Biochemist: The target is the lipopolysaccharide export system protein LptC: MNQFRWTSLVPLITMAALAGVTYWLLQATRPHQDEGLIKPKQHTPDYFADNFSVSELDQSGSTQYRLTAANLVHYEDDEVSDLIRPAMRAFQPAKPVVTATGDTGKVNGDVSIVDLYGNARIVREAGGGDPRMQADSSHFRVLVNDDVIETEKPVKLQRGQSIMTASGMNYNNVTRVIQLFGNVRGAIAPADSGGSQ

The starting minibinder is: EILIEFEFDDDGNLTMRFFYYPVHDDDDGEIKEGEISVNIKGMSDKEKEETIEKILKILKKNGAKVDDDLIDQLRFLFYFVHV

Here is the predicted structure of the unmutated complex.
């Protein structure tokens, strides 16, 4: 039991230390330019990364989630990072990987909220008796600590060969329940065209 | 094989439109269409199964092939989508 507690803290500490060292090095190399003025913090970039990747590990040392991006720009005032081509993958033992992507995105400082914008897509591959699921929208919000993905924008859901649309969606990855809201309509294809019984 | 188009409204009304070829093969060039609306808000699982059985009987009477695929399509609509 104490080993699980240690293992649980090591990934968090490692990830925080790496981010902290990167941030500290960027701050240490900045010239000191403005010391005589009292100004509110400005929305200016303070560091960036190309080919960004971060993983959180579970207590057993297996990856729990991974967030990647082609580019990350971090801002000092609100500690939000802008992402280009973000991809978030959630892993669970014996369950299909859930992948969420977008053209751009934002992540907050403690990586509790990830927003995906532009051709935003969630994919859960077929497995465990469930068909492949894909959801498309202009925006998805990932609530990392709740393991929830949601949108209040129009969404198209494809499950097997069936297609549905709605004005919003909530996907709970803990219960694996998809809820569609507002103007829900669709077409349910014959099951044998969607993968046979 | 049956295609089901559906729409839920905010009051729990489910409207389904069924598109199928009747089981008589000599008529396979024409798609038949039917529509059924039912309010499912607050239905128990027993009530959902009874309603599905009624829909299956109506579809069979109107020339639709009733098979496990159709039953699975209807169960998906009654159990999966929340409004």
């Amino acid at each position: 039991m104490n080993q699980f507690r240690w293992t649980s803290l090591v990934p968090l500490i490692t990830m925080a230390a790496l981010a902290g060292v990167t941030y500290w090095l960027l701050q240490a190399t900045r010239p000191h330019q403005d010391e005589g003025l009292i100004k509110p913090k400005q929305h200016t970039p303070d560091y960036f990364a190309d080919n960004f990747s971060v993983s959180e590990l579970d207590q057993s040392g297996s990856t729990q989630y991974r967030l990647t991006a082609a580019n990350l720009v971090h801002y000092e005032d609100d500690e939000v990072s802008d992402l280009i081509r973000p991809a978030m993958r959630a892993f669970q033992p014996a369950k299909p990987v859930v992948t969420a992507t977008g053209d751009t995105g934002k992540v907050n400082g403690d990586v509790s909220i990830v927003d995906l914008y532009g051709n935003a897509r969630i994919v859960r591959e077929a497995g465990g008796g469930d068909p492949r699921m894909q959801a498309d929208s202009s925006h998805f919000r990932v609530l990392v600590n709740d393991d929830v993905i949601e949108t209040e924008k129009p969404v198209k859901l494809q499950r097997g060969q069936s297609i549905m649309t709605a004005s919003g969606m909530n996907y709970n990855n803990v219960t694996r329940v998809i809820q569609l809201f507002g103007n829900v309509r669709g077409a349910i294809a014959p099951a044998d065209s969607g993968g046979s019984q | 094989e049956i295609l089901i188009e559906f729409e839920f409204d905010d009051d729990g009304n489910l409207t389904m439109r069924f598109f199928y070829y009747p089981v008589h093969d000599d008529d396979d060039g024409e798609i038949k269409e039917g529509e059924i609306s039912v309010n499912i808000k607050g239905m128990s699982d027993k009530e959902k199964e009874e309603t599905i059985e009624k829909i299956l009987k109506i579809l069979k009477k109107n020339g639709a092939k009733v098979d496990d695929d159709l039953i699975d399509q209807l169960r998906f609509l009654f159990y999966f989508v929340h409004v």

Structural biologist: All structures and binding effects here are model predictions, not experimental findings.

Biochemist: What does F8D/D69L do to the binder?

Structural biologist: It is predicted to bind worse than the start, which remains the incumbent. F8, in the binder's first strand, makes a backbone hydrogen bond with target V184 and rests against it, while D69, in the second helix, touches target A191. The mutant cannot be placed reliably. A charge beside nonpolar V184 may be costly, but neither substitution is isolated.

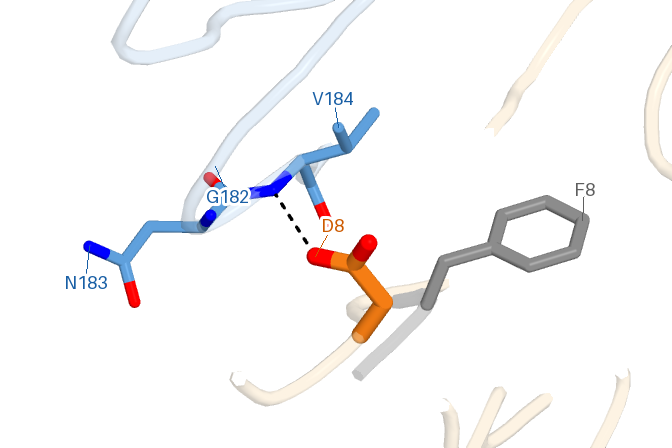
F8D with target G182, N183 and V184, showing the old side chain in gray, the new in orange and target residues in blue. In every panel, a dashed line is a polar contact in that particular model; the discussion ignores those that don't recur across predictions.

Biochemist: And I4N/F8A, both in the first strand?

Structural biologist: Computed binding goes down sharply. Binder I4 and F8 hydrogen-bond through their backbones to target I188 and V184, pairing strand with strand. Asparagine might suit that pairing poorly, though there is no dependable model of the new contacts.

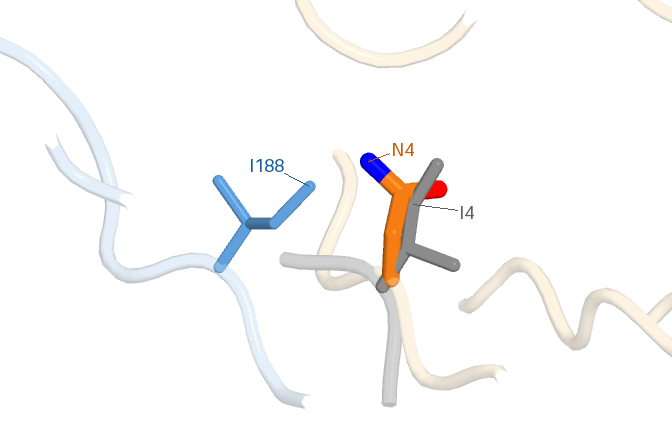
I4N beside target I188.

Biochemist: How about F6R/D68E?

Structural biologist: It is far inferior by the score, and its docking is uncertain. Binder F6 lies against target M164, V184, R185, G186 and I188, whereas D68, in the second helix, has no steady contact. I suspect the cost comes from putting charged arginine on a largely nonpolar patch.

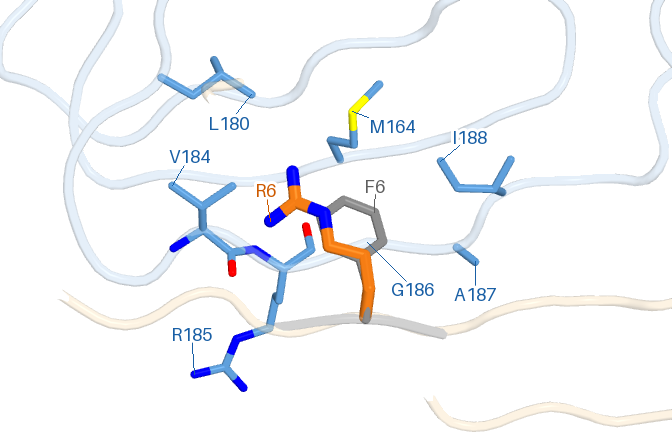
F6R laid onto the earlier design's pose, with target residues including M164, V184, G186 and I188.

Biochemist: What happens with I2P/F80T?

Structural biologist: It is predicted to bind better and becomes the incumbent. Position 2, in the binder's opening loop, grazes target I188 and P190 before and after, as helical position 80 does target I178. Elsewhere, binder E1, L3 and F6 gain contacts with target A191, P190 and A187, respectively, while target I188 loses its hydrogen bond from Q73 and its packing with F76. Proline may stiffen the loop, but either substitution could be responsible.

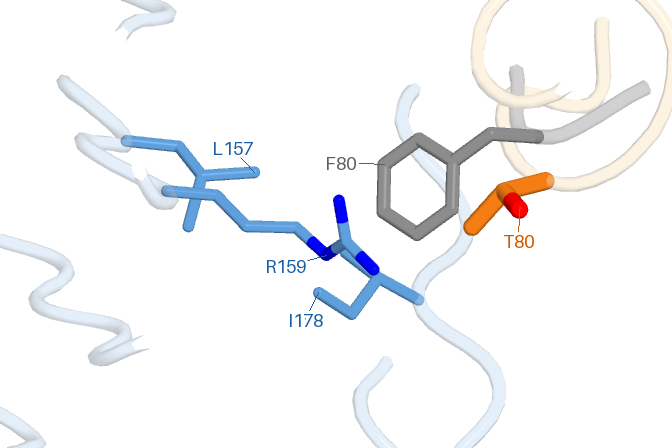
F80T with target L157, R159 and I178.

Biochemist: Building on that, what about I4M/L77Y?

Structural biologist: The predicted effect is negative. Both binder positions meet target I188, I4 through the backbone and L77 by packing from the second helix. Longer or bulkier side chains might crowd that spot, although no trustworthy arrangement emerges to show it.

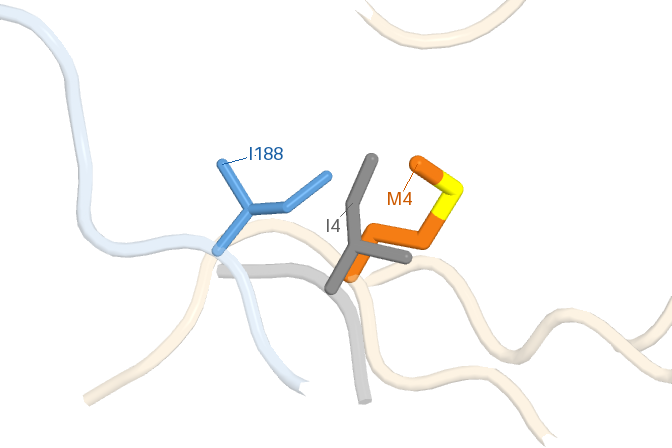
I4M beside target I188.

Biochemist: And E1L/V81D, in the loops at either end?

Structural biologist: Computed binding goes down, leaving the new contacts unclear. Binder E1 touches target P190 and A191 and hydrogen-bonds to the latter's backbone. Binder V81 skims target M164, I178, L180 and V184. Leucine cannot make a side-chain hydrogen bond, and aspartate brings charge to greasy surroundings, so either could hurt.

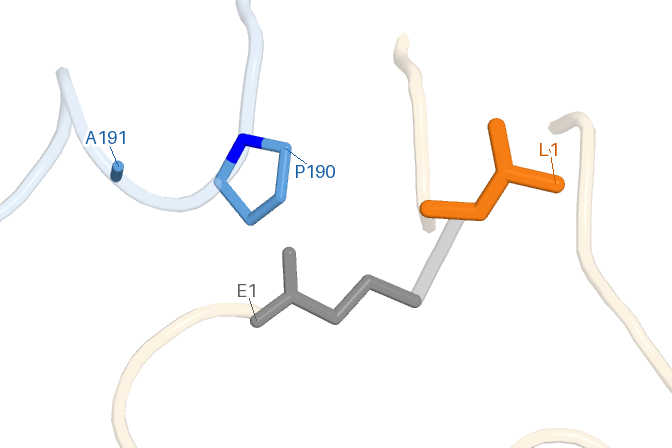
E1L with target P190 and A191.

Biochemist: What does L3M do alone?

Structural biologist: Predicted binding is essentially unchanged, so the incumbent stays. Either side chain at this strand position rests on target P190, suggesting that the two hydrophobic residues do the same job. Binder T80 also gains packing against target I178, without evident benefit.

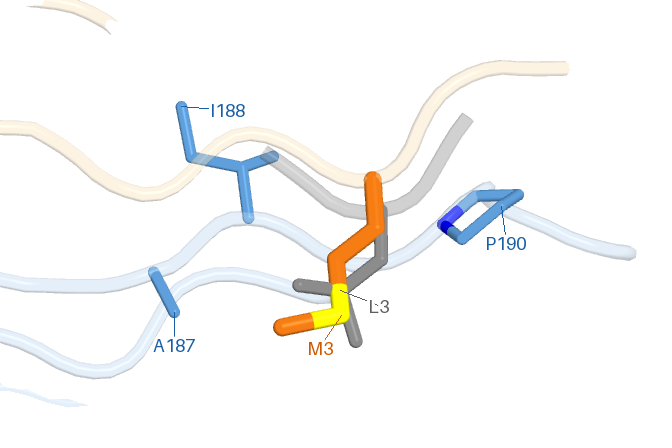
L3M with target A187, I188 and P190.

Biochemist: How does I4L/Q73V fare?

Structural biologist: It is inferior by the score. Binder L4 keeps the backbone bond to target I188 and adds packing, and L3 gains a backbone bond there too. In the helix, V73 still touches I188 but lacks glutamine's hydrogen bond to the backbone of target A189. Binder E1 also loses packing with target P190 and A191, and F6 with A187. These losses may outweigh the gains.

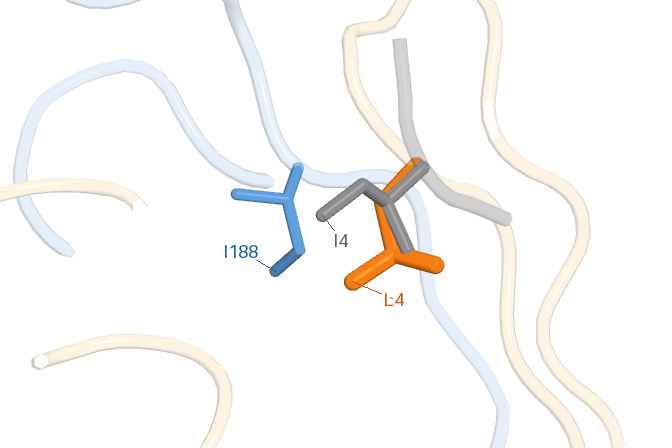
I4L beside target I188.

Biochemist: What about F76M/V81Q?

Structural biologist: It is predicted to bind much worse, with no reliable placement. From the second helix, binder F76 leans on target R159 and M164. A flat ring may cover those long side chains better than methionine does, but polar glutamine at 81 could also contribute.

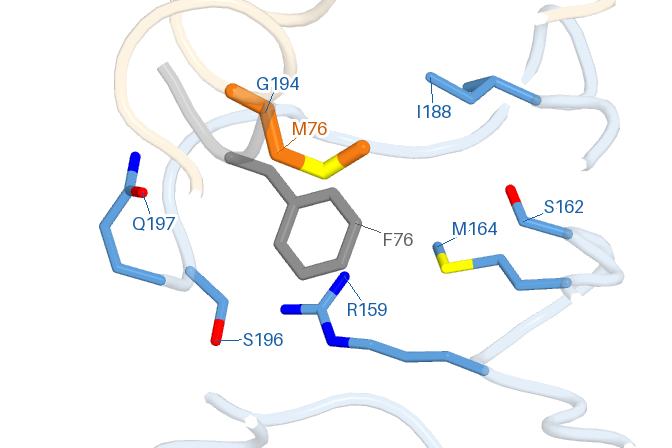
F76M with target residues including R159, M164 and I188.

Biochemist: And E1D by itself?

Structural biologist: The predicted effect is neutral, and E1 stays. The shorter aspartate keeps the charge and the contact with target P190, but loses the packing and hydrogen bond with A191. Those interactions seem dispensable here.

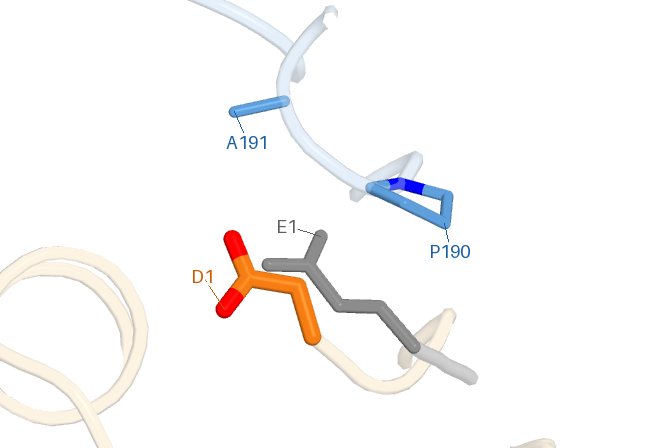
E1D with target P190 and A191.

Biochemist: What comes of E1L/V81R?

Structural biologist: Computed binding goes down, and the mutant's position on the target is unresolved. Both charges at binder position 81 now accompany a loss, which fits its nonpolar target neighbors, such as L180 and V184. However, both mutants also carry E1L, so the cause remains open.

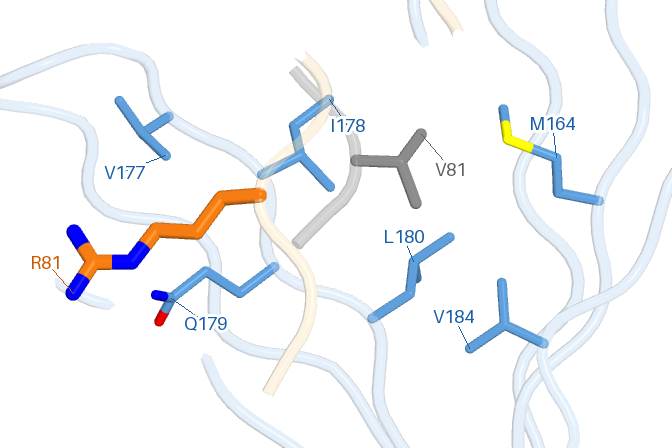
V81R laid onto the earlier design's pose, with target residues including M164, I178, L180 and V184.

Biochemist: How about F76H/V81A?

Structural biologist: The predicted effect is strongly negative. Histidine offers target R159 and M164 a smaller, more polar ring, and alanine trims a side chain near target V184. Reduced hydrophobic coverage is plausible, but the modelled complex is too uncertain to confirm it.

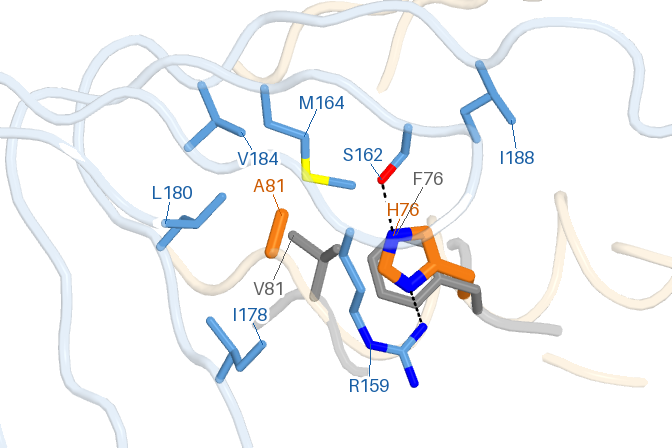
F76H/V81A with target residues including R159, M164, L180 and V184.

Biochemist: And I4K/F6D?

Structural biologist: It is far inferior by the score, without a credible docking. Both substitutions put charges on the binder strand where it pairs with target G186 and I188. As with F6R, losing the ring that covers target M164 and I188 is a likely contributor.

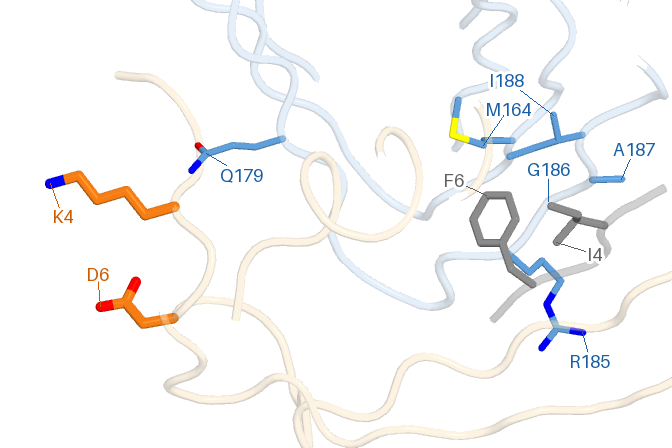
I4K/F6D laid onto the earlier design's pose, with target residues including M164, G186 and I188.

Biochemist: What does E5M/F6Q give?

Structural biologist: Computed binding goes down steeply, and the new contacts cannot be assigned. Binder E5 only brushes target G186 and A187, so suspicion again falls on replacing F6. Even an uncharged polar residue appears a poor substitute.

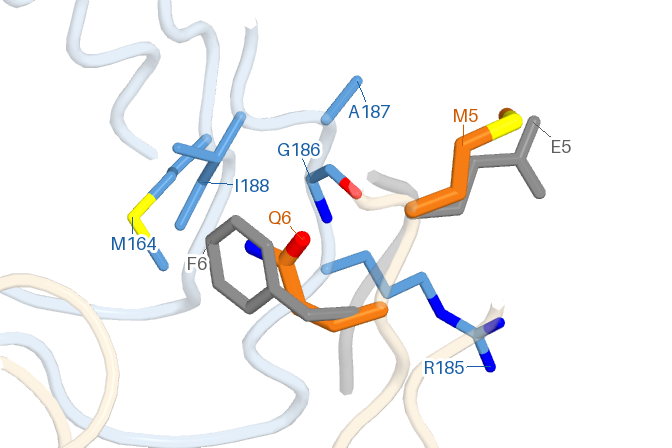
E5M/F6Q with target M164, R185, G186, A187 and I188.

Biochemist: What about E1S/H82Y?

Structural biologist: It is superior by the score and becomes the incumbent. Binder S1 hydrogen-bonds to the backbone of target A191 but gives up glutamate's packing. In the binder's closing loop, Y82 keeps histidine's contact with target Q179, reaches F181 and forms a backbone bond with L180. Binder F6 and F76 gain packing against target V184 and I188, respectively, while E7 loses its salt bridge to target R185. Tyrosine's added contacts may explain the gain, though serine's share is unknown.

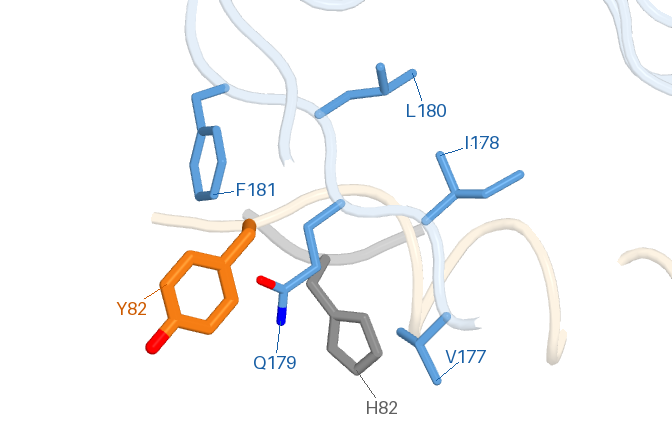
H82Y with target residues including Q179, L180 and F181.

Biochemist: And F8A on that background?

Structural biologist: It is predicted to bind much better and is kept. Alanine retains the backbone bond to target V184 without the ring's packing. The salt bridge from binder E7 to target R185 returns, while F6 loses contact with target A187 and Y82 with Q179. Perhaps a smaller side chain lets the strands settle together. This also points to I4N as the problem in I4N/F8A, although the backgrounds differ.

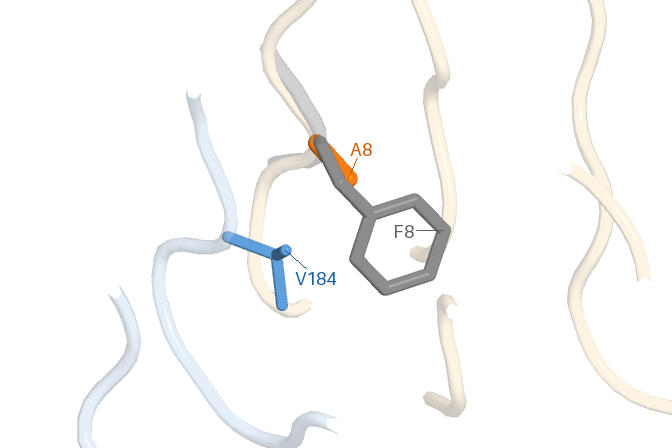
F8A beside target V184.

Biochemist: Which design is best overall?

Structural biologist: The one carrying E1S/I2P/F8A/F80T/H82Y, which has a confidently modelled interface and is predicted to bind far better than the start: SPLIEFEADDDGNLTMRFFYYPVHDDDDGEIKEGEISVNIKGMSDKEKEETIEKILKILKKNGAKVDDDLIDQLRFLFYTVYV

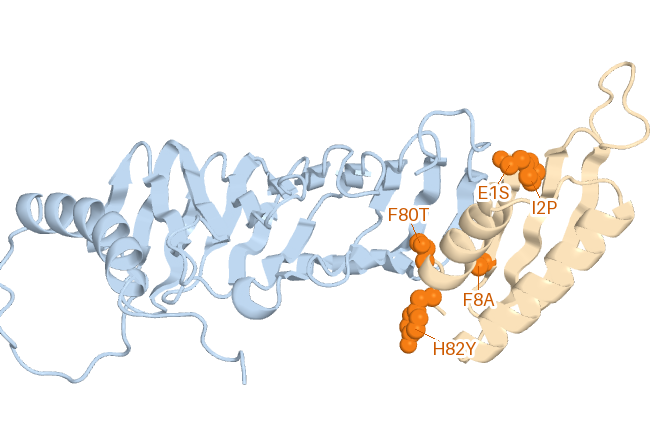
The whole final complex, with the target pale blue, the binder pale orange and side chains that differ from the start as orange spheres.

Biochemist: So what does this target want from a binder?

Structural biologist: The predictions favor a strand whose backbone at positions 4, 6 and 8 pairs with target I188, G186 and V184. Along it, they favor isoleucine at 4, phenylalanine at 6 over the nonpolar patch, glutamate at 7 beside target R185, and small alanine at 8, the only gain traced to a single substitution.

From the helix, the preferred design covers target M164 and I188 with hydrophobic F76, backed by L77 on I188, and offers Q73 to the backbone of target A189. Binder T80 and Y82 make backbone bonds with target L180, the tyrosine also meets F181, and nonpolar V81 sits against target V184. Positions 1 and 3 tolerate conservative changes.

The predictions argue against polar or charged residues at 6 and 81, aspartate at 8, and replacing I4, Q73 or F76, though each of these warnings rests on paired substitutions.